A tryptophan, with the broadest aromatic ring a protein can offer, sits in a loop at the binding site of this bacterial cupin. Tyrosines, histidines and arginines share the site, which faces a helical minibinder of 71 residues.

Target sequence: MGEIQLPPIVNLKDIEFTLQQQGEHYEAQSAKLGKRLGSRKLGSQLVIVPPGKKAWPYHAHFVNEEMFFILAGQGMIRMHDKEYLLSSGDLISIPPGPEYAHQIVNASQDEDLTYLAISTMEEPDIILYPDYNRISVIAGTPPGGESEGRTLHFTTSLDNHQEDWQGDE

Starting binder: SLDEELKEEYENATPEQKKAIEDTLIDVFIFAMESGKSEEFEEKLKSVFPAYSEEELEIMRILYRIVRKYI

Predicted complex (target, then binder):
Amino acid sequence: MGEIQLPPIVNLKDIEFTLQQQGEHYEAQSAKLGKRLGSRKLGSQLVIVPPGKKAWPYHAHFVNEEMFFILAGQGMIRMHDKEYLLSSGDLISIPPGPEYAHQIVNASQDEDLTYLAISTMEEPDIILYPDYNRISVIAGTPPGGESEGRTLHFTTSLDNHQEDWQGDE
Amino acid sequence: SLDEELKEEYENATPEQKKAIEDTLIDVFIFAMESGKSEEFEEKLKSVFPAYSEEELEIMRILYRIVRKYI
Repeated sequence: MGEIQLPPIVNLKDIEFTLQQQGEHYEAQSAKLGKRLGSRKLGSQLVIVPPGKKAWPYHAHFVNEEMFFILAGQGMIRMHDKEYLLSSGDLISIPPGPEYAHQIVNASQDEDLTYLAISTMEEPDIILYPDYNRISVIAGTPPGGESEGRTLHFTTSLDNHQEDWQGDE
Repeated sequence: SLDEELKEEYENATPEQKKAIEDTLIDVFIFAMESGKSEEFEEKLKSVFPAYSEEELEIMRILYRIVRKYI
């Protein structure tokens, strides 16, 4: 009964990070902040990307909207067949839609790129990966949400398209 | 070792053969990224290749570790 309630306020210096790593090209420390802050419709994540790495493949969301705020370091965002340099203070808006594929990369040689990622937390969602010609479908929990509670999660190549109606056999 | 044999086979494969192997494993890579934790990888591999035997899954694990360096 006498437990102290934590305010919905967190300082970035007090955050505990989890390492995310796949192969040699994808590495980030990240911290999902929504549960600690009690947010309901927005997800938030603090991300630290070491030099020469990226946190996520080039991708677009069909349903969820994202924003990124660059807190420290320098990087690059690939978007609309162009590359844009990023620096501290930059705010990036990513509306839903396949035309808004994006990828943030730490292209620097010697310093971390730190950014805040904010998104809507809608489900289901469809995620397009143009470099791989793939889509993922995620339902039950939103992208970036808990693996527990997922009711649908699969990835497939767009090359697997079949004609409507295969006929009866 | 099986790891060393498969790495050599992949590295000596033609570009067409490498692409076929990579295409098979890209879905596993994307699924792993979207799942967030590498320790769940084996369960996700079974989800992508549900008909594979344990021996086939071990081959796929090794190839995945090789291929993800190139994706």

All structures and outcomes here are computed, not measured, with each design judged at its predicted interface. Each round tests mutations on the current lead, initially the starting binder. Mutated residues always belong to the binder, and the partners they touch belong to the target.

Problem. In helix 2, Met33 rests against the target's Gln22, Tyr26 and Trp56, while Ser35 grazes Ser147 and His153. How do p.Met33Phe and p.Ser35Asn fare?

Solution. The variant ranks lower, with no reliable binding pose. A rigid phenyl ring may fit poorly where flexible methionine bends around the target's aromatics, though Asn35 could also contribute.

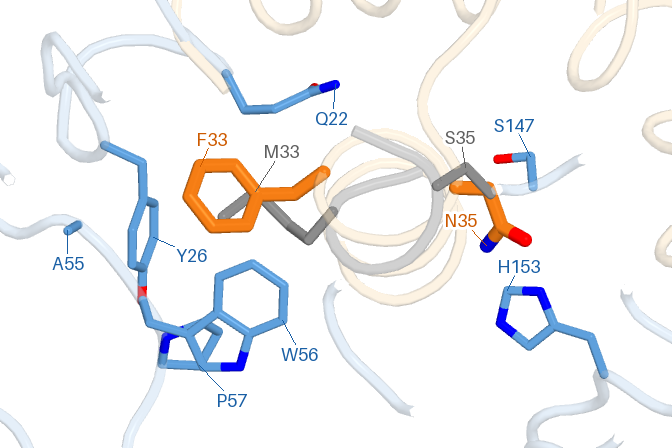
p.Met33Phe and p.Ser35Asn, overlaid on the earlier pose near the target's Tyr26, Trp56 and His153, with old side chains gray, new ones orange and target residues blue. Dashes in these pictures mark polar contacts in a single prediction; the discussion ignores those that don't recur across predictions.

Problem. Ile26, in helix 2, lies against the target's Tyr132 and Arg134, and the loop residue Glu40 brushes Ser147. What follows from p.Ile26Val with p.Glu40Met?

Solution. The ranking is essentially unchanged, and the lead stays. Val26 keeps the same partners, while Met40 finds no lasting one. Position 26 apparently tolerates a slightly smaller branched side chain.

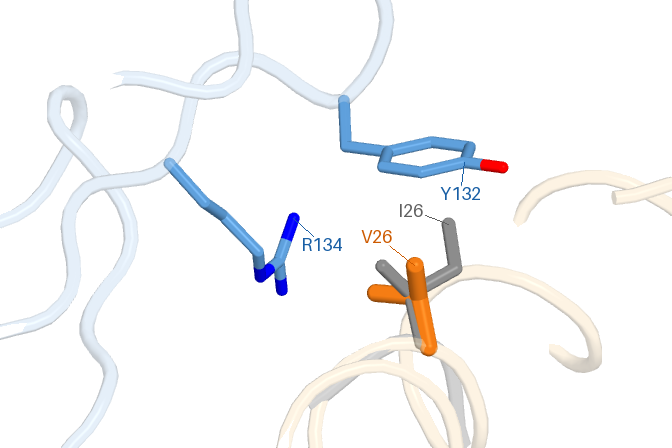
p.Ile26Val beside the target's Tyr132 and Arg134.

Problem. Also in helix 2, Phe29 nestles among the target's Gln22, Tyr26 and Tyr132, and Phe31 leans on His153. What do p.Phe29Ala and p.Phe31Ile do?

Solution. The calculation disfavors the pair and cannot place the binder with confidence. Alanine probably leaves a gap by the tyrosines, and isoleucine, branched close to the backbone, may sit awkwardly at 31.

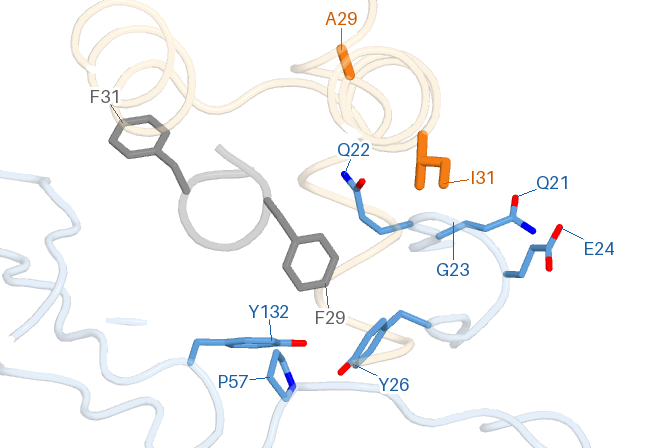
p.Phe29Ala and p.Phe31Ile, overlaid on the earlier pose near the target's Gln22, Tyr26 and Tyr132.

Problem. With Phe31 against the target's His153 and Glu40 just reaching Ser147, where do p.Phe31His and p.Glu40Arg rank?

Solution. They rank lower, and the pose is uncertain. Position 31 may prefer a hydrocarbon to a polar ring, or the charge reversal at 40 may be responsible.

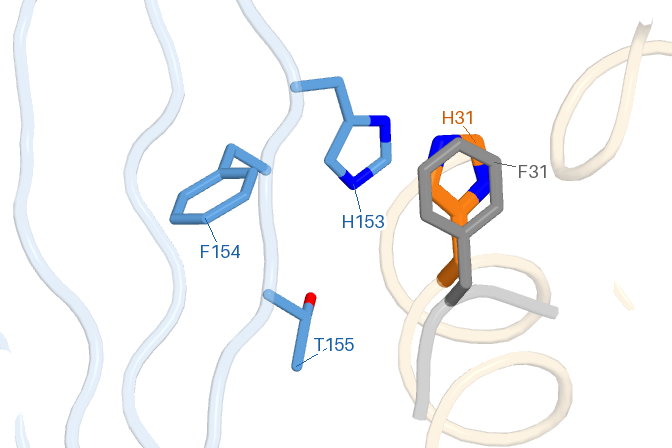
p.Phe31His beside the target's His153, Phe154 and Thr155.

Problem. Asp27, in helix 2, forms a salt bridge with the target's Arg134 and touches Thr155. Met33 contacts Gln22, Tyr26 and Trp56. What comes of p.Asp27Glu with p.Met33Ala?

Solution. This variant is disfavored too, and yields no dependable pose. Glutamate keeps the charge but may overshoot the arginine, while alanine gives up most of methionine's packing surface. Either could explain the drop.

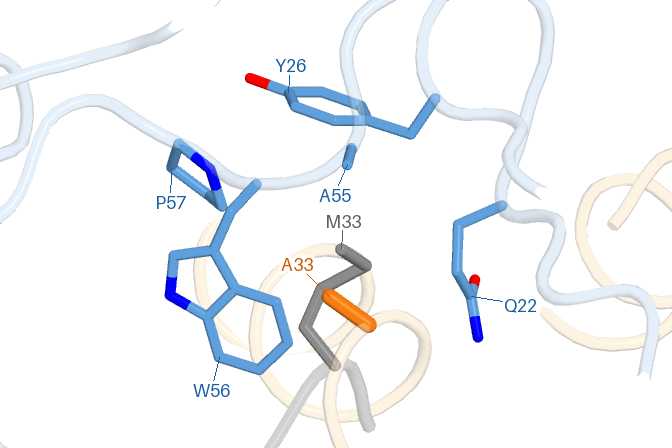
p.Met33Ala, overlaid on the earlier pose near the target's Gln22, Tyr26 and Trp56.

Problem. Lys69, in helix 4, touches the target's Glu24 and makes a backbone hydrogen bond to His25, while Phe31 meets His153. How does the calculation treat p.Phe31Leu with p.Lys69Asp?

Solution. It strongly favors them, and this variant becomes the current lead. Asp69 fits against the target's Gly23, Glu24 and His25, keeps the backbone bond and adds a hydrogen bond to the backbone of Glu24. Leu31 has no consistent partner in this model. A short side chain gripping the loop backbone may outweigh the like charge of Glu24, though the two mutations cannot be credited separately.

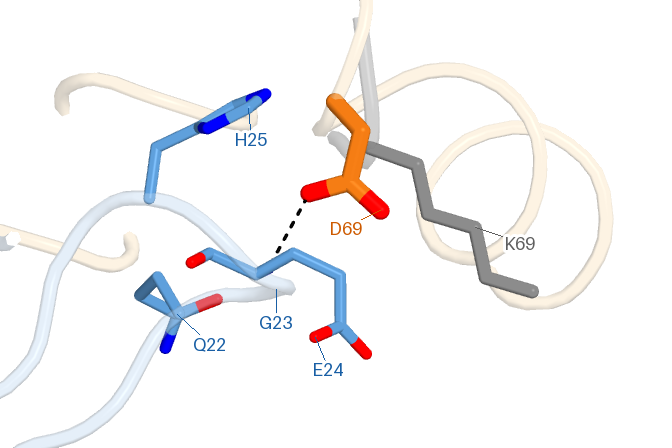
p.Lys69Asp beside the target's Gly23, Glu24 and His25.

Problem. Glu34, in helix 2, lies against the target's Trp56 and hydrogen-bonds to Tyr129, Ser136 and His153. Arg68, in helix 4, hydrogen-bonds to Gln22 and touches Gly23. What happens with p.Glu34Gln and p.Arg68Phe?

Solution. The design ranks far lower, without a trustworthy pose. Glutamine removes the charge and replaces an accepting oxygen with a donor, which may upset the network at 34. Phenylalanine's side chain cannot reproduce the bond to Gln22.

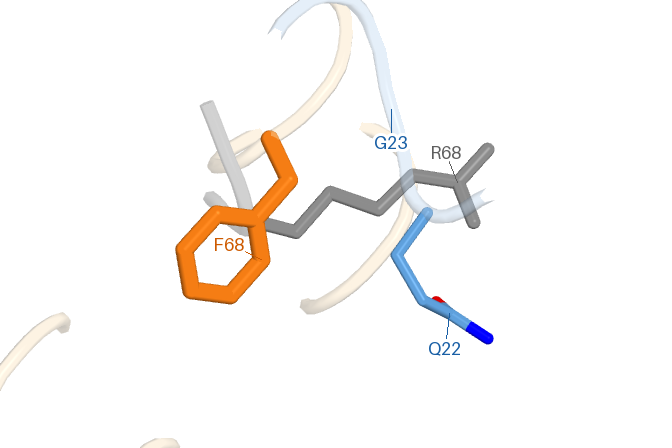
p.Arg68Phe, overlaid on the earlier pose near the target's Gln22 and Gly23.

Problem. Lys44, in helix 3, hydrogen-bonds to the target's His153, as Tyr64, in helix 4, does to Gln22. How do p.Lys44Arg and p.Tyr64Leu compare with the lead?

Solution. They rank lower. Arg44 still bonds to His153 and rests against it, but brings positive charge close to the target's Arg150. Leu64 only skims Gln22, and the binder's Phe29 loses a contact with the target's Pro57. Repulsion and the missing hydroxyl are both plausible costs.

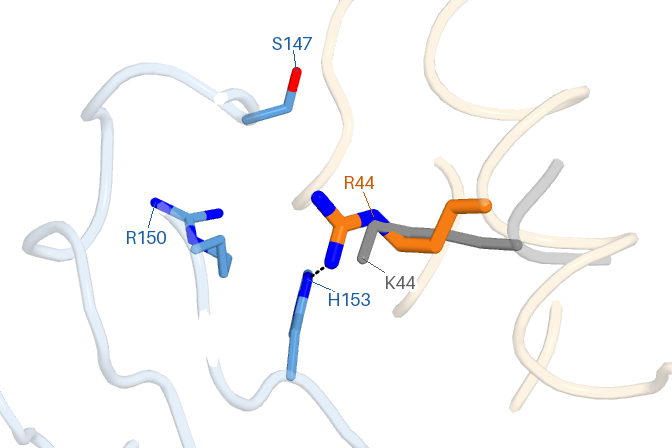
p.Lys44Arg beside the target's Arg150 and His153.

Problem. Ile30, in helix 2, fits among the target's Tyr129, Tyr132, Arg134 and Thr155, and Asp69 holds the loop from Gly23 to His25. What is the effect of p.Ile30Lys with p.Asp69Gln?

Solution. The calculation strongly disfavors them and settles on no clear pose. Lysine would put a positive charge among aromatic rings and beside an arginine, probably a poor match. Glutamine may also be too long for the loop contact.

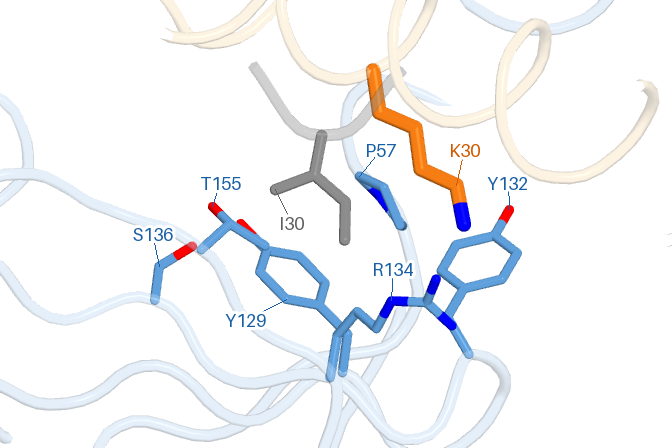
p.Ile30Lys, overlaid on the earlier pose near the target's Tyr129, Tyr132 and Arg134.

Problem. Glu34 bonds to the target's Tyr129, Ser136 and His153, whereas Glu40 lies at the edge of Ser147. Where do p.Glu34Arg and p.Glu40Leu leave the design?

Solution. It ranks much lower, and its placement is unresolved. Since methionine was tolerated at 40, suspicion falls on Arg34, a bulky hydrogen-bond donor where a compact acceptor sat.

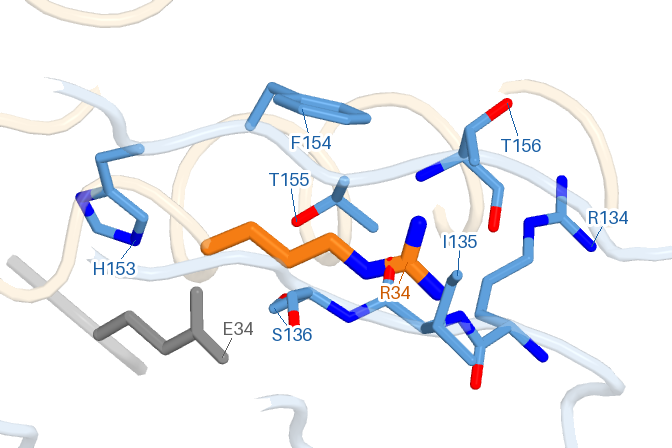
p.Glu34Arg, overlaid on the earlier pose near the target's Arg134, Ser136 and His153.

Problem. Ile26 contacts the target's Tyr132 and Arg134, and Glu34 sits in its polar network beside Trp56. What about p.Ile26Tyr with p.Glu34Thr?

Solution. The pair is heavily disfavored, with no credible pose. Threonine is probably too short to span glutamate's partners, and a tyrosine ring may crowd position 26.

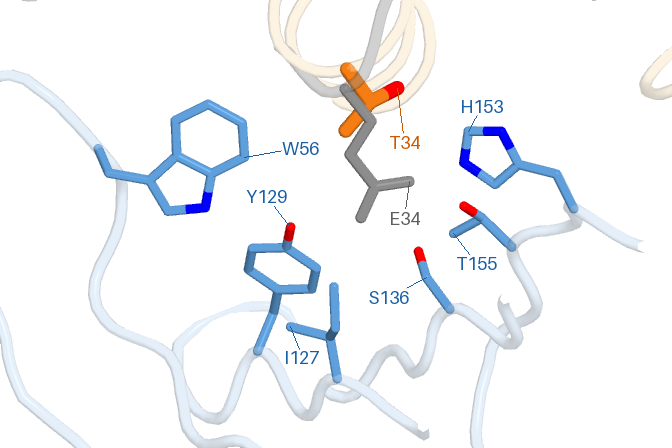
p.Glu34Thr, overlaid on the earlier pose near the target's Tyr129, Ser136 and His153.

Problem. In the current lead, Ser35 has no regular partner, and Lys44 hydrogen-bonds to the target's His153. How do p.Ser35Asp and p.Lys44Glu fare?

Solution. The variant ranks higher and takes over as the current lead. Asp35 forms a salt bridge with the target's Arg150, and the binder's Asp27 gains packing against Arg134. Glu44 gives up the histidine bond and makes no persistent contact. Both mutations add net negative charge, which plausibly suits the area around Arg150, though neither is tested alone.

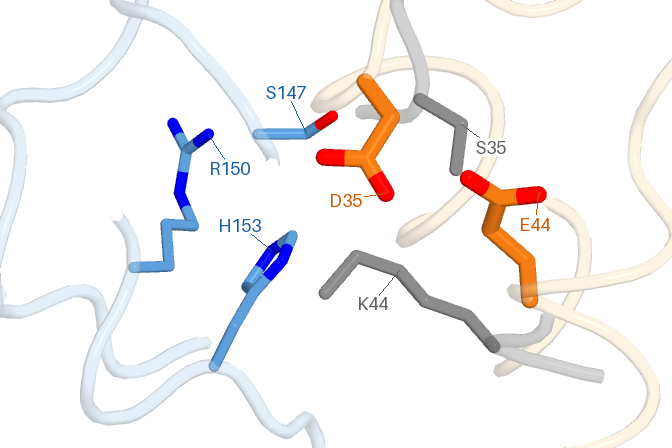
p.Ser35Asp and p.Lys44Glu beside the target's Ser147, Arg150 and His153.

Problem. In helix 2, Asp23 makes a backbone hydrogen bond to the target's Arg134, and Ala32 scarcely reaches Gln22. What results from p.Asp23Glu with p.Ala32Met?

Solution. The variant ranks about level with the lead, which is retained. Glu23 keeps the backbone bond and adds a salt bridge to Arg134, Met32 settles against Gln22, and the binder's Met33 now touches the target's Pro57. These extra contacts do not explain the flat result.

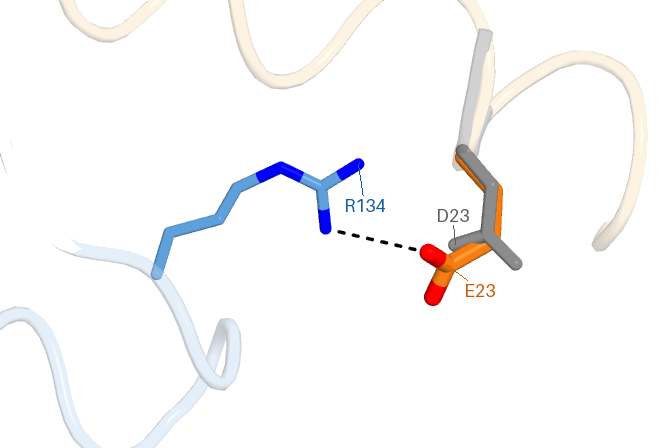
p.Asp23Glu beside the target's Arg134.

Problem. Ile26 and Ile30 both press on the target's Tyr132 and Arg134, with Ile30 also meeting Tyr129. How are p.Ile26His and p.Ile30Met judged?

Solution. They rank far lower. His26 keeps the same partners, while Met30 stays with the tyrosines but trades Arg134 for Thr155. The binder's Met33 gains a backbone bond to Trp56, but Asp27 loses packing on Arg134, Phe29 loses Pro57, and Asp69 loses its backbone bond to His25. Such scattered changes suggest that the compact isoleucines help seat the whole binder.

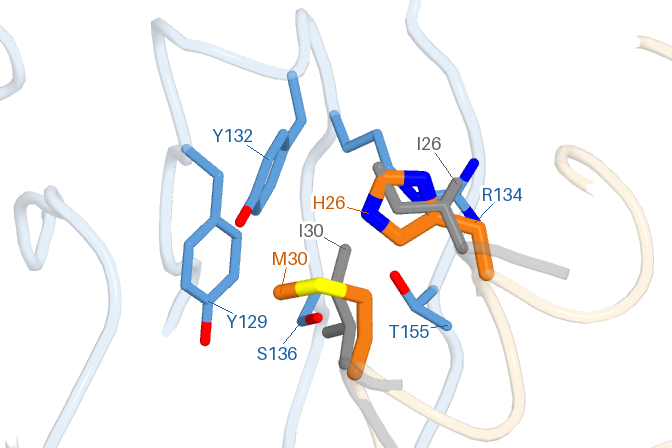
p.Ile26His and p.Ile30Met beside the target's Tyr129, Tyr132 and Arg134.

Problem. Asp69 lies against the target's Gly23 and Glu24, with hydrogen bonds involving the backbone at Glu24 and His25. The terminal Ile71 lightly touches Tyr132. What do p.Asp69Lys and p.Ile71Ala bring?

Solution. The calculation disfavors them by a wide margin. Lys69 holds no stable contact, and Ala71 only brushes Gln22, His25 and Tyr26. The binder's Arg68 loses its bond to Gln22, Asp27 loses packing on Arg134, and Asp23 swaps its backbone bond to Arg134 for a salt bridge. A new bond from Asp35 to the target's His153 evidently does not compensate. The result fits a role for Asp69 in anchoring helix 4, though Ala71 may share the blame.

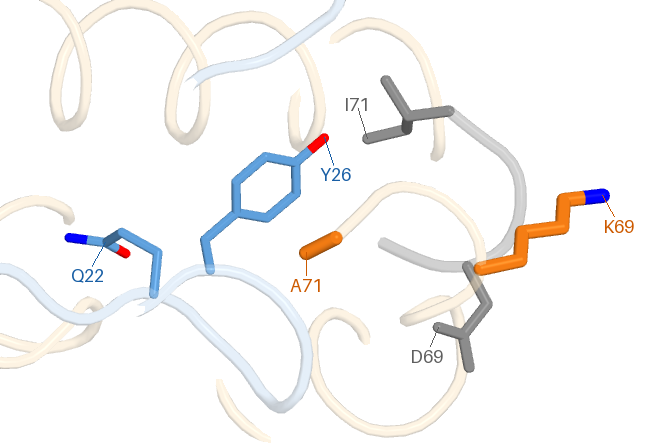
p.Asp69Lys and p.Ile71Ala near the target's Gln22 and Tyr26, with the old binder overlaid on the new pose.

Problem. Asp27 pairs with the target's Arg134 and touches Thr155. The loop residue Ser38 hydrogen-bonds to the backbone of Gln21 and makes a backbone bond to Gln22. What follows from p.Asp27Ala with p.Ser38Ala?

Solution. The design falls far below the lead in rank, and no convincing pose emerges. The alanines remove a salt-bridging carboxylate and a hydrogen-bonding hydroxyl, either of which might help hold the binder in place.

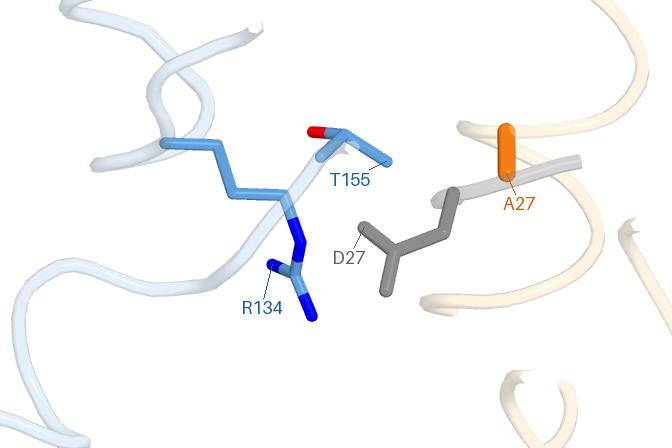
p.Asp27Ala, overlaid on the earlier pose near the target's Arg134 and Thr155.

Problem. Asp27 bridges to the target's Arg134, and Glu34 bonds to Tyr129, Ser136 and His153. Where do p.Asp27Gly and p.Glu34Ile rank?

Solution. They rank far lower, with the pose in doubt. Glycine drops the salt bridge and tends to loosen a helix, while isoleucine would likely leave the target's polar groups without a partner.

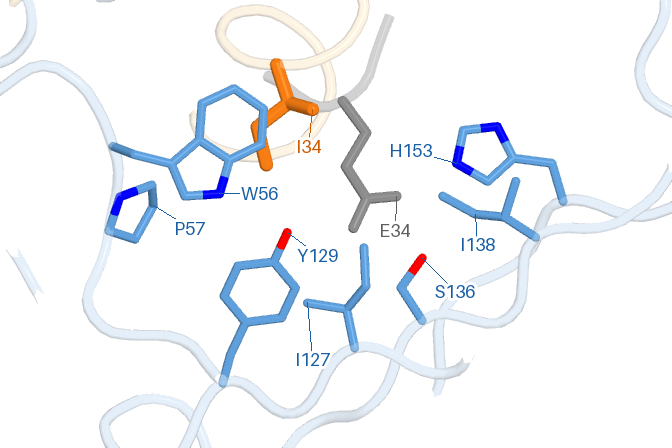
p.Glu34Ile, overlaid on the earlier pose near the target's Trp56, Tyr129, Ser136 and His153.

The best design overall carries p.Phe31Leu, p.Ser35Asp, p.Lys44Glu and p.Lys69Asp. It ranks far higher than the starting binder and has a confidently predicted interface, in which Leu31 now rests against the target's His153, Phe154 and Thr155.

Final binder: SLDEELKEEYENATPEQKKAIEDTLIDVFILAMEDGKSEEFEEELKSVFPAYSEEELEIMRILYRIVRDYI

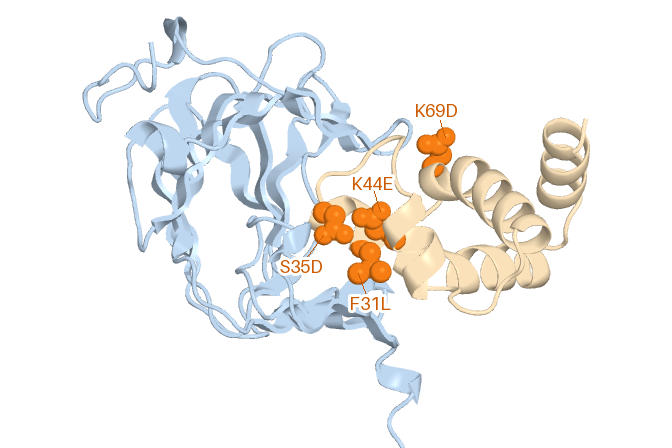
The final complex, with the target pale blue, the binder pale orange and side chains that differ from the start as orange spheres.

Mutations come in pairs throughout, so preferences at single positions remain inferences. The predictions favor a binder whose helix 2 combines acids with well-fitted hydrophobic side chains. Glu34 accepts hydrogen bonds from the target's Tyr129, Ser136 and His153, Asp27 pairs with Arg134, and Asp35 with Arg150. Isoleucine or valine at 26 and isoleucine at 30 suit the patch around the target's Tyr132, Phe29 and Met33 cover the region of Tyr26 and Trp56, and leucine serves at 31. Around the target's Gln21 to His25, the predictions favor hydrogen bonding from the binder's Ser38, Tyr64, Arg68 and a short Asp69. They argue against replacing Glu34 or Asp27, putting rings at 26 or lysine at 30, shrinking 29, resizing 33, and bringing positive charge near the target's Arg150.